The target was an aminopeptidase from Gammaproteobacteria.

Target sequence, possibly a single domain: MTLLASLRGWLKAQQLDAVLLSSRQNKQPHLGISTGSGYVVISRESAHILVDSRYYADVEARTQGYQLHLLDATNTLTTIVNQIIADEQLQTLGFEGQQVSWGNRAPLAV

Starting nanobody, numbered sequentially like the target: QVQLQESGGGLVQAGGSLRLSCAASGSISSDAIMGWYRQAPGKQREFVAISHRGLYIYAGSVKGRFTISRDNAKNTVYLQMNSLEPEDTAVYYCNVFQDNESYWGQGTQVTVSA

The two are predicted to dock like this:
């Protein structure tokens, strides 16, 4: 069973809609590279990679089955994640490790 | 078969801390997901935290305050709960998920007074 399939089985069994991954260790199996920046969002039906321009082409070449999102000044973590929440009608998210800091950004829709 | 026994619950004032333990017996897969859930009176059971092979995932309401840890030698999972709030009052259940089956403990009561 693949890592993605295992996580989704758990999401469904526990009525959790998605998880946000932020650590190098837990992003690496999805990205194919080790980076302290960027994020992975795994939902029941989709998988998302959020990386900036330094990594975008390399990650795009290495991955299949993920929707890639470019992080930049306009497309922030908050903006992209809130769009994913709206598009997939997500209600309950899990967060890896310590609380993800949002600073002065708009809060997540859930 | 997997059998789970929670301990460590109790009464604590807001701002306090508790550490819950869950001892598991029986055949536990190295790929098992172990975690904590809670149910307040009149509410549905909700996810608190899980541990899976170095992946640690938390509900938003407890992130930064609660920490899950796992001692594989003792087949025990822990939940360190800091900065407790009255809204954390619930029965806390240990869960093991493996082979598409969930195994649950009987629960331990945590009560946080204002």
């Amino acid at each position: 069973m693949t890592l993605l399939a295992s996580l989704r089985g758990w999401l469904k069994a526990q009525q959790l809609d998605a998880v946000l991954l932020s650590s190098r260790q837990n992003k690496q199996p999805h990205l194919g590279i080790s980076t302290g920046s960027g994020y992975v969002v795994i939902s029941r039906e989709s998988a998302h990679i959020l990386v900036d321009s330094r990594y975008y082409a390399d990650v795009e070449a290495r991955t299949q089955g993920y929707q890639l999102h470019l992080l930049d000044a306009t497309n922030t973590l908050t903006t992209i994640v809130n769009q994913i929440i709206a598009d997939e009608q997500l209600q309950t998210l899990g967060f890896e490790g310590q609380q993800v800091s949002w600073g002065n950004r708009a809060p997540l829709a859930v | 078969q997997v059998q789970l026994q929670e301990s460590g619950g109790g009464l604590v004032q807001a701002g306090g801390s508790l550490r819950l333990s869950c001892a598991a017996s029986g055949s536990i897969s190295s790929d098992a997901i172990m975690g904590w859930y809670r149910q307040a009176p009149g509410k549905q059971r909700e996810f608190v935290a899980i541990s899976h092979r170095g992946l640690y995932i938390y509900a938003g309401s407890v992130k930064g305050r609660f920490t899950i840890s796992r001692d594989n030698a003792k087949n025990t999972v822990y939940l360190q709960m800091n900065s407790l709030e009255p809204e954390d009052t619930a029965v806390y259940y240990c869960n093991v998920f493996q082979d598409n089956e969930s195994y649950w403990g009987q629960g331990t009561q945590v009560t946080v007074s204002a």

All structures and effects described here came from a prediction model, not from measurement, and real binding may differ.

Trial 1 made I57L in the nanobody's CDR2, where isoleucine had packed against target strand residues V19, G94, F95 and E96. The predicted effect was strongly negative, and the starting design remained the template. The variant could not be placed reliably. Leucine branches farther from the backbone than isoleucine, which may have spoiled the fit in this sequence background.

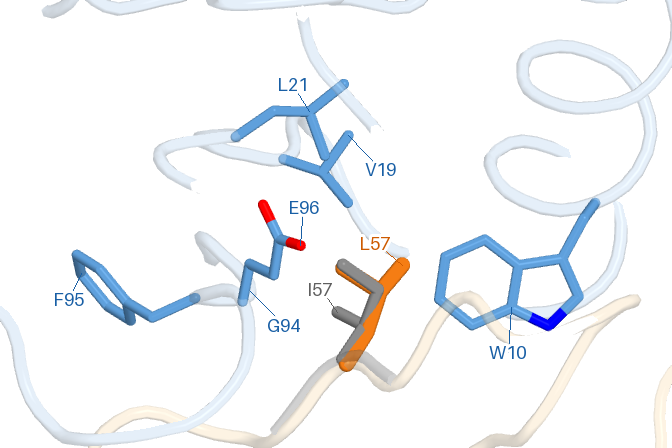
I57L laid onto the template's pose, with the old side chain gray, the new one orange, and target residues including V19 and F95 blue. Here and below, any dashes link polar atoms that lie close in one sampled model; the text follows the consensus of the predictions, so the two can differ.

Trial 2 introduced N95P at the base of CDR3, where asparagine had only grazed target Q14. The variant was inferior by the score and had no dependable pose. Proline lacks a backbone NH and restricts the chain, so it probably disturbed the support for CDR3.

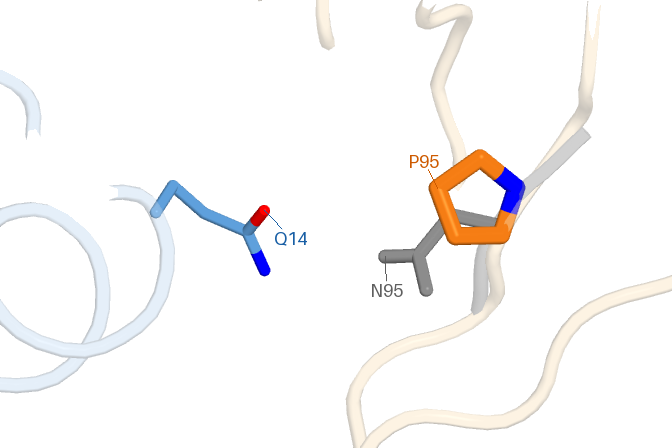
N95P laid onto the template's pose, beside target Q14.

In trial 3, I57F replaced the isoleucine lying against target V19 and G94 to E96. This was far inferior by the score, and the binding mode became uncertain. A rigid ring may have been too bulky so close to the target's strands.

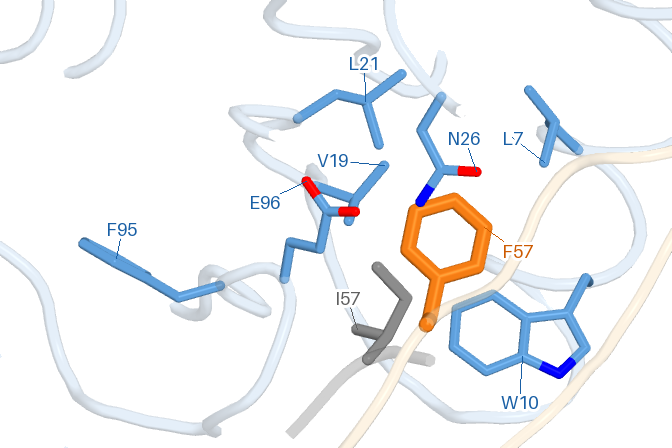
I57F with target residues including W10, V19, L21 and F95.

Trial 4 combined G54A and A59V in CDR2, whose original residues had brushed target N26 and L93, respectively. The predicted effect was about neutral, so the template stayed. A54 lightly touched target Q25 and N26, and V59 target L93 and F95, apparently too loosely to matter.

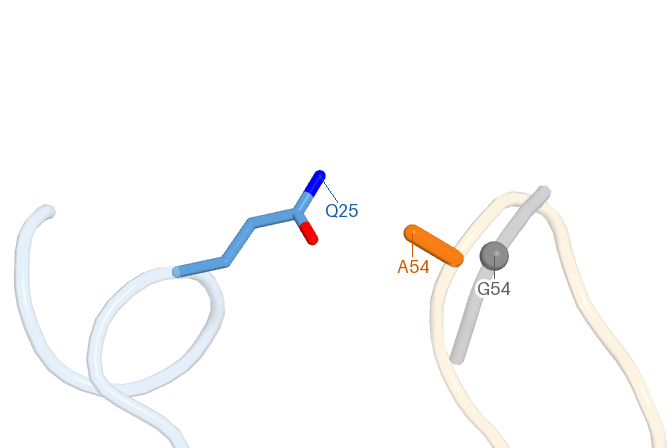
G54A near target Q25, with the old binder laid onto the new pose.

Trial 5 made G54L, L55I, I57V and A59V. In the template, L55 had rested on target N26 and E96 and I57 on the strand patch around V19, while G54 and A59 made only marginal contact. The predicted effect was strongly negative, with no reliable pose. A59V had been tolerated in trial 4, so the likelier cause was added bulk at 54 or altered packing at 55 and 57.

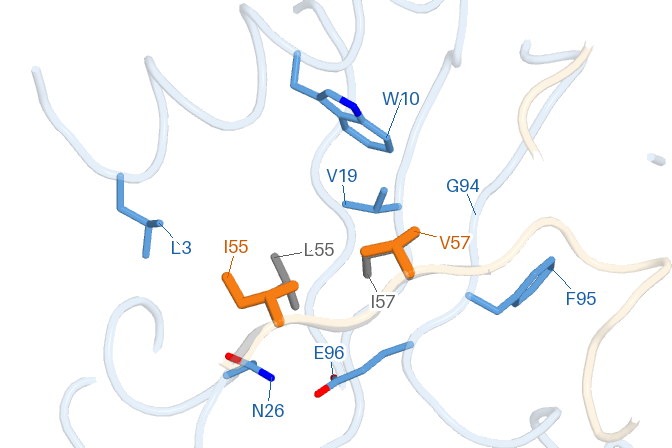
I57V and L55I laid onto the template's pose, with target residues including V19, N26 and E96.

Trial 6 paired I33L in CDR1 with A59M. I33 had packed on W10 of a target helix, and A59 had just reached target L93. By the score the pair was far inferior, and the model found no convincing placement. Leucine may have fitted the tryptophan poorly, or methionine may have crowded the edge of the interface.

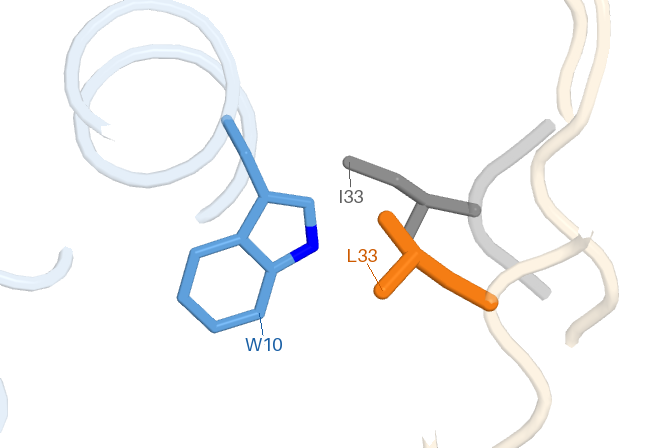
I33L beside target W10.

Trial 7 made I50V, Y56S, I57N and Y58W. I50 had touched target W10, and I57 the patch around V19. The backbones of Y56 and Y58 had hydrogen-bonded to those of target G97 and F95, much like paired strands. The predicted effect was strongly negative, and the complex was poorly defined. A polar asparagine on a largely hydrophobic patch was one plausible cause, though no mutation was isolated.

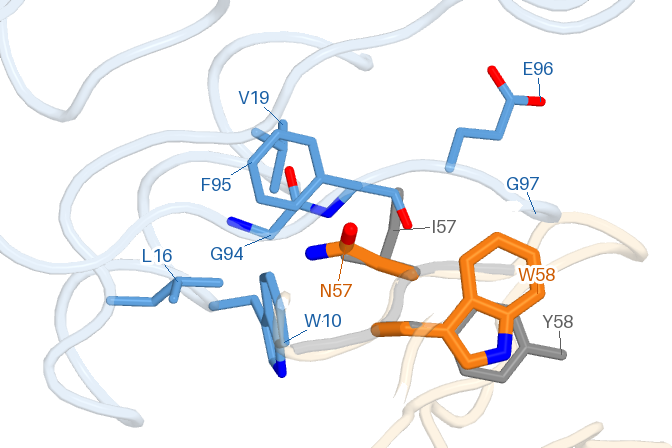
I57N and Y58W laid onto the template's pose, with target residues including V19, F95 and G97.

Trial 8 combined I33F with S102N in CDR3. I33 had lain against target W10, and S102 had barely reached target Q14. The predicted effect was positive, and this variant became the template. F33 covered target S6, L7 and W10, N102 hydrogen-bonded to target Q14, and the nanobody's L55 gained contact with target L21. The broader ring and the longer polar side chain may both have helped grip the helix, but their contributions were not separated.

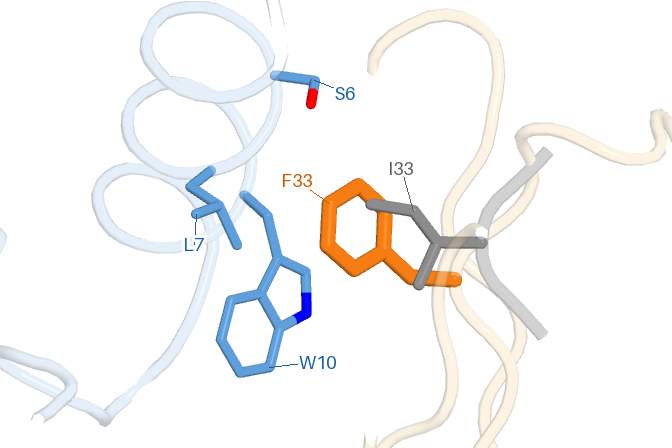
I33F with target S6, L7 and W10.

In trial 9, F33L and Y56Q changed the ring covering target S6, L7 and W10 and the residue whose backbone paired with target G97. The result was far inferior by the score, with no trustworthy pose. Leucine probably covered less of the helix. Glutamine could still form the backbone bond in principle, but might have supported CDR2 less well.

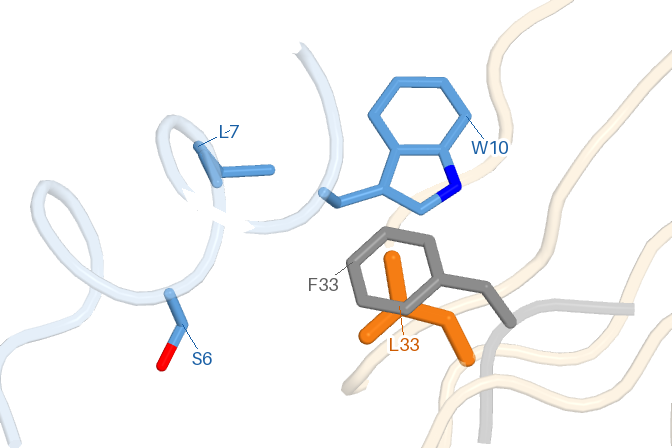
F33L with target S6, L7 and W10.

Trial 10 tested G54A alone, at a glycine with no steady target contact in this template. The score was essentially unchanged, and the template was kept. The A54 backbone hydrogen-bonded to target N26, while the nanobody's L55 lost its contact with target L21. The gain and the loss may have cancelled.

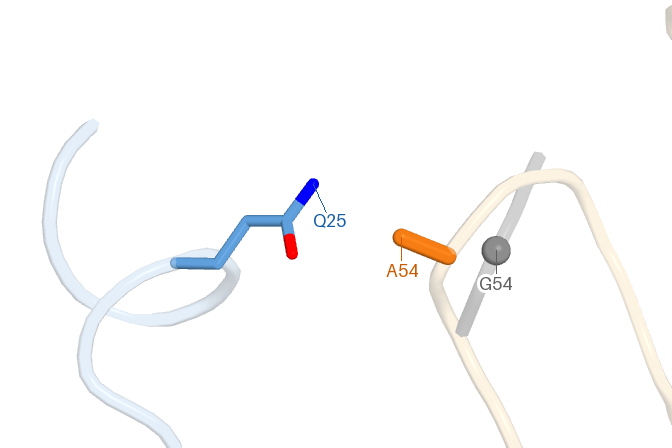
G54A near target Q25.

Trial 11 made R53W and Y56H in CDR2. R53 had hydrogen-bonded to the backbone of target M1, and Y56 had paired with the backbone of target G97. A strongly negative effect was predicted, and the pose became unreliable. Tryptophan could hardly have reproduced arginine's flexible reach, though the loss of tyrosine at 56 may also have been responsible.

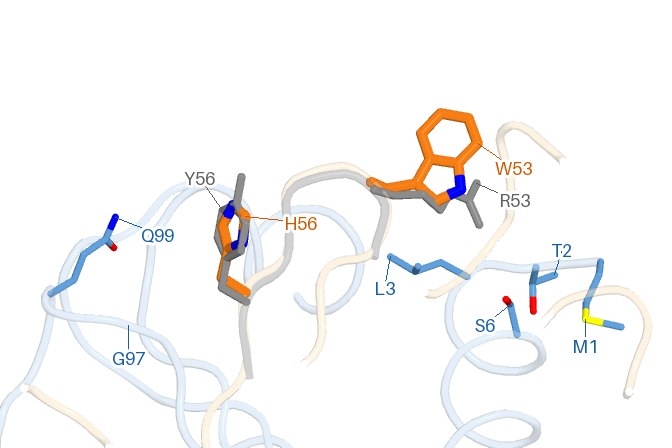
Y56H and R53W with target residues including M1, G97 and Q99.

Trial 12 tested I50V alone, shortening a CDR2 side chain that had packed on target W10. It was superior by the score and became the template. V50 still packed on W10, so the contacts did not explain the gain. One carbon fewer may have let the tryptophan settle more comfortably.

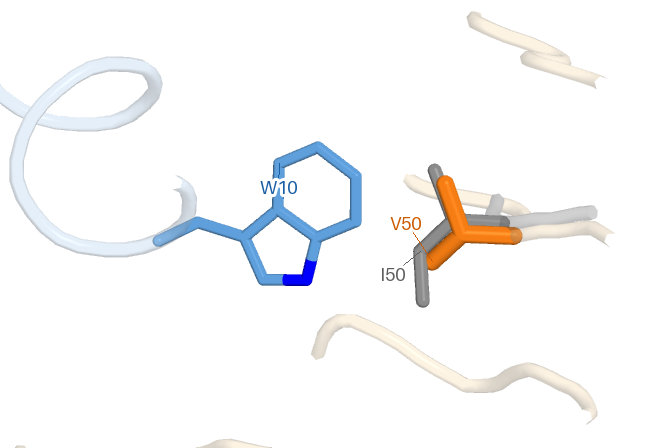
I50V beside target W10.

Trial 13 made F33Y, G54A, I57L and Y58F. F33 had packed on target L7 and W10, G54 had grazed N26, and I57 had covered V19 and G94 to E96. Y58 had packed on target G97 and paired with the F95 backbone. The predicted effect was positive, and all four mutations entered the template.

Y33 kept target W10 and hydrogen-bonded to S6, A54 packed on target Q25 and made a backbone hydrogen bond to N26, and F58 preserved the tyrosine's contacts. L57 traded target G94 for W10, bridging the helix and the strands. Since I57L alone had been very unfavorable in trial 1, its fit probably depended on other changes, perhaps the smaller V50 beside the same tryptophan. No single mutation could be credited.

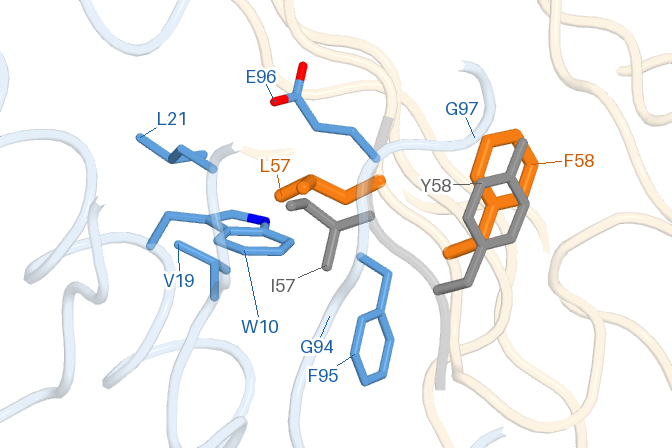
I57L and Y58F with target residues including W10, V19, F95 and G97.

Trial 14 made Y33I, V50I, A54G and N102D. Y33 and V50 had packed on target W10 and A54 on Q25, while Y33, A54 and N102 had hydrogen-bonded to target S6, N26 and Q14, respectively. The variant was far inferior by the score and could not be docked with confidence. Restoring three starting residues may have removed the setting that L57 needed, although the new charge at 102 was another possible cause.

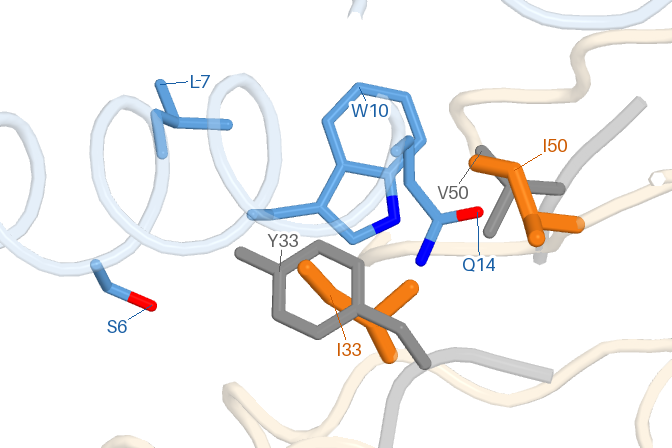
Y33I and V50I with target S6, L7, W10 and Q14.

Trial 15 paired Y33L with L57H. Y33 had engaged target S6 and W10, and L57 target W10, V19, F95 and E96. The predicted effect was strongly negative, leaving no clear binding mode. Position 33 lost its ring and hydroxyl, and a polar imidazole at 57 probably suited the hydrophobic patch poorly.

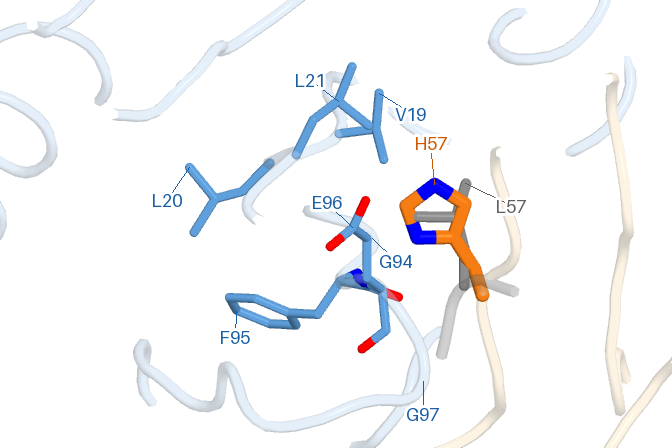
L57H with target residues including V19, L21, F95 and E96.

Trial 16 made Y33F, V50S, L55S and F58W. Y33 had bonded to target S6 and shared W10 with V50, L55 had packed on target N26 and E96, and F58 had lain along target F95 and G97. By the score this was far inferior, and no reliable complex emerged. Phenylalanine at 33 had served in earlier templates, so the likelier causes were the packing lost with two serines or the bulk of W58.

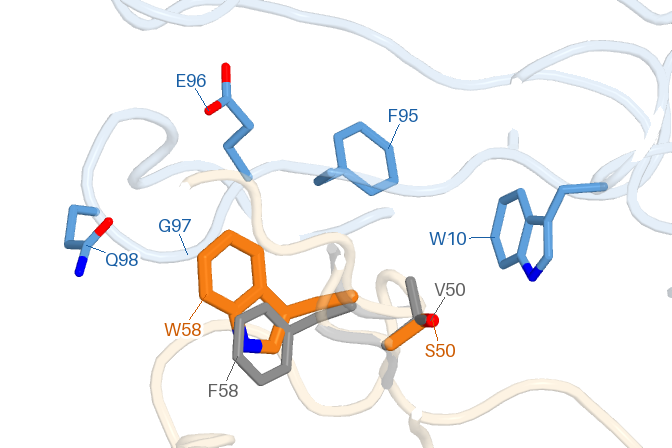
F58W and V50S laid onto the template's pose, with target residues including W10, F95 and G97.

Trial 17 tested A54T, where alanine had packed on target Q25 and hydrogen-bonded through its backbone to N26. The predicted effect was negligible, and the template stayed. T54 kept both contacts and added another hydrogen bond to N26, which perhaps only replaced a bond to water.

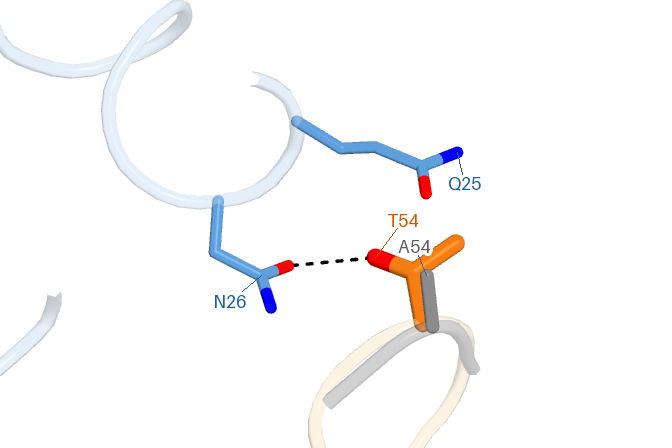
A54T with target Q25 and N26.

The best design was that of trial 13, which differed from the start by I33Y, I50V, G54A, I57L, Y58F and S102N. It was far superior to the start by the score, and its interface was modelled with confidence.

Final sequence: QVQLQESGGGLVQAGGSLRLSCAASGSISSDAYMGWYRQAPGKQREFVAVSHRALYLFAGSVKGRFTISRDNAKNTVYLQMNSLEPEDTAVYYCNVFQDNENYWGQGTQVTVSA

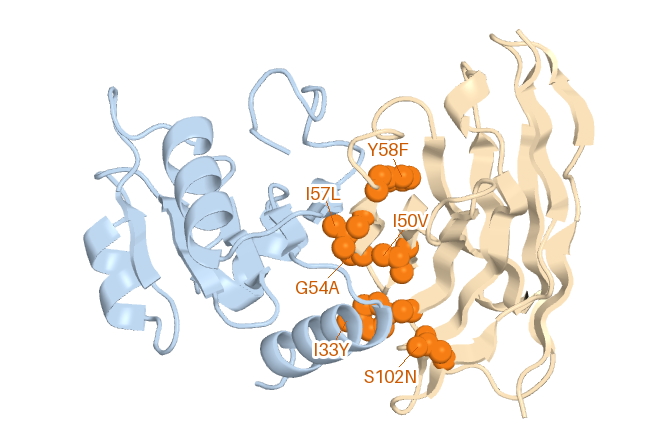
The final complex, with the target pale blue, the nanobody pale orange, and side chains that differ from the start as orange spheres.

The predictions favored a binder that surrounded target W10 with hydrophobic side chains, here Y33, F47, V50, L57 and F97. Every improved design had an aromatic residue at binder position 33, and valine was preferred to isoleucine at 50. Polar partners lined the same target helix, with the binder's Y33 bonding to S6 and its Y37 and N102 to Q14.

The second anchor was backbone pairing of binder positions 56 and 58 with target G97 and F95, supported by the binder's L55 and K63. The favored designs had tyrosine at 56 and tyrosine or phenylalanine at 58. Between them, 57 needed an aliphatic side chain, either isoleucine or, in the final background, leucine. Position 54 accepted glycine, alanine or threonine with little predicted difference.

The clearest mutations to avoid were I57F, N95P, and I57L made alone in the starting sequence. Leucine at 33, polar residues at 50, 55 or 57, replacements for Y56, and tryptophan at 53 or 58 appeared only in unfavorable combinations, so the predictions argued against them less firmly.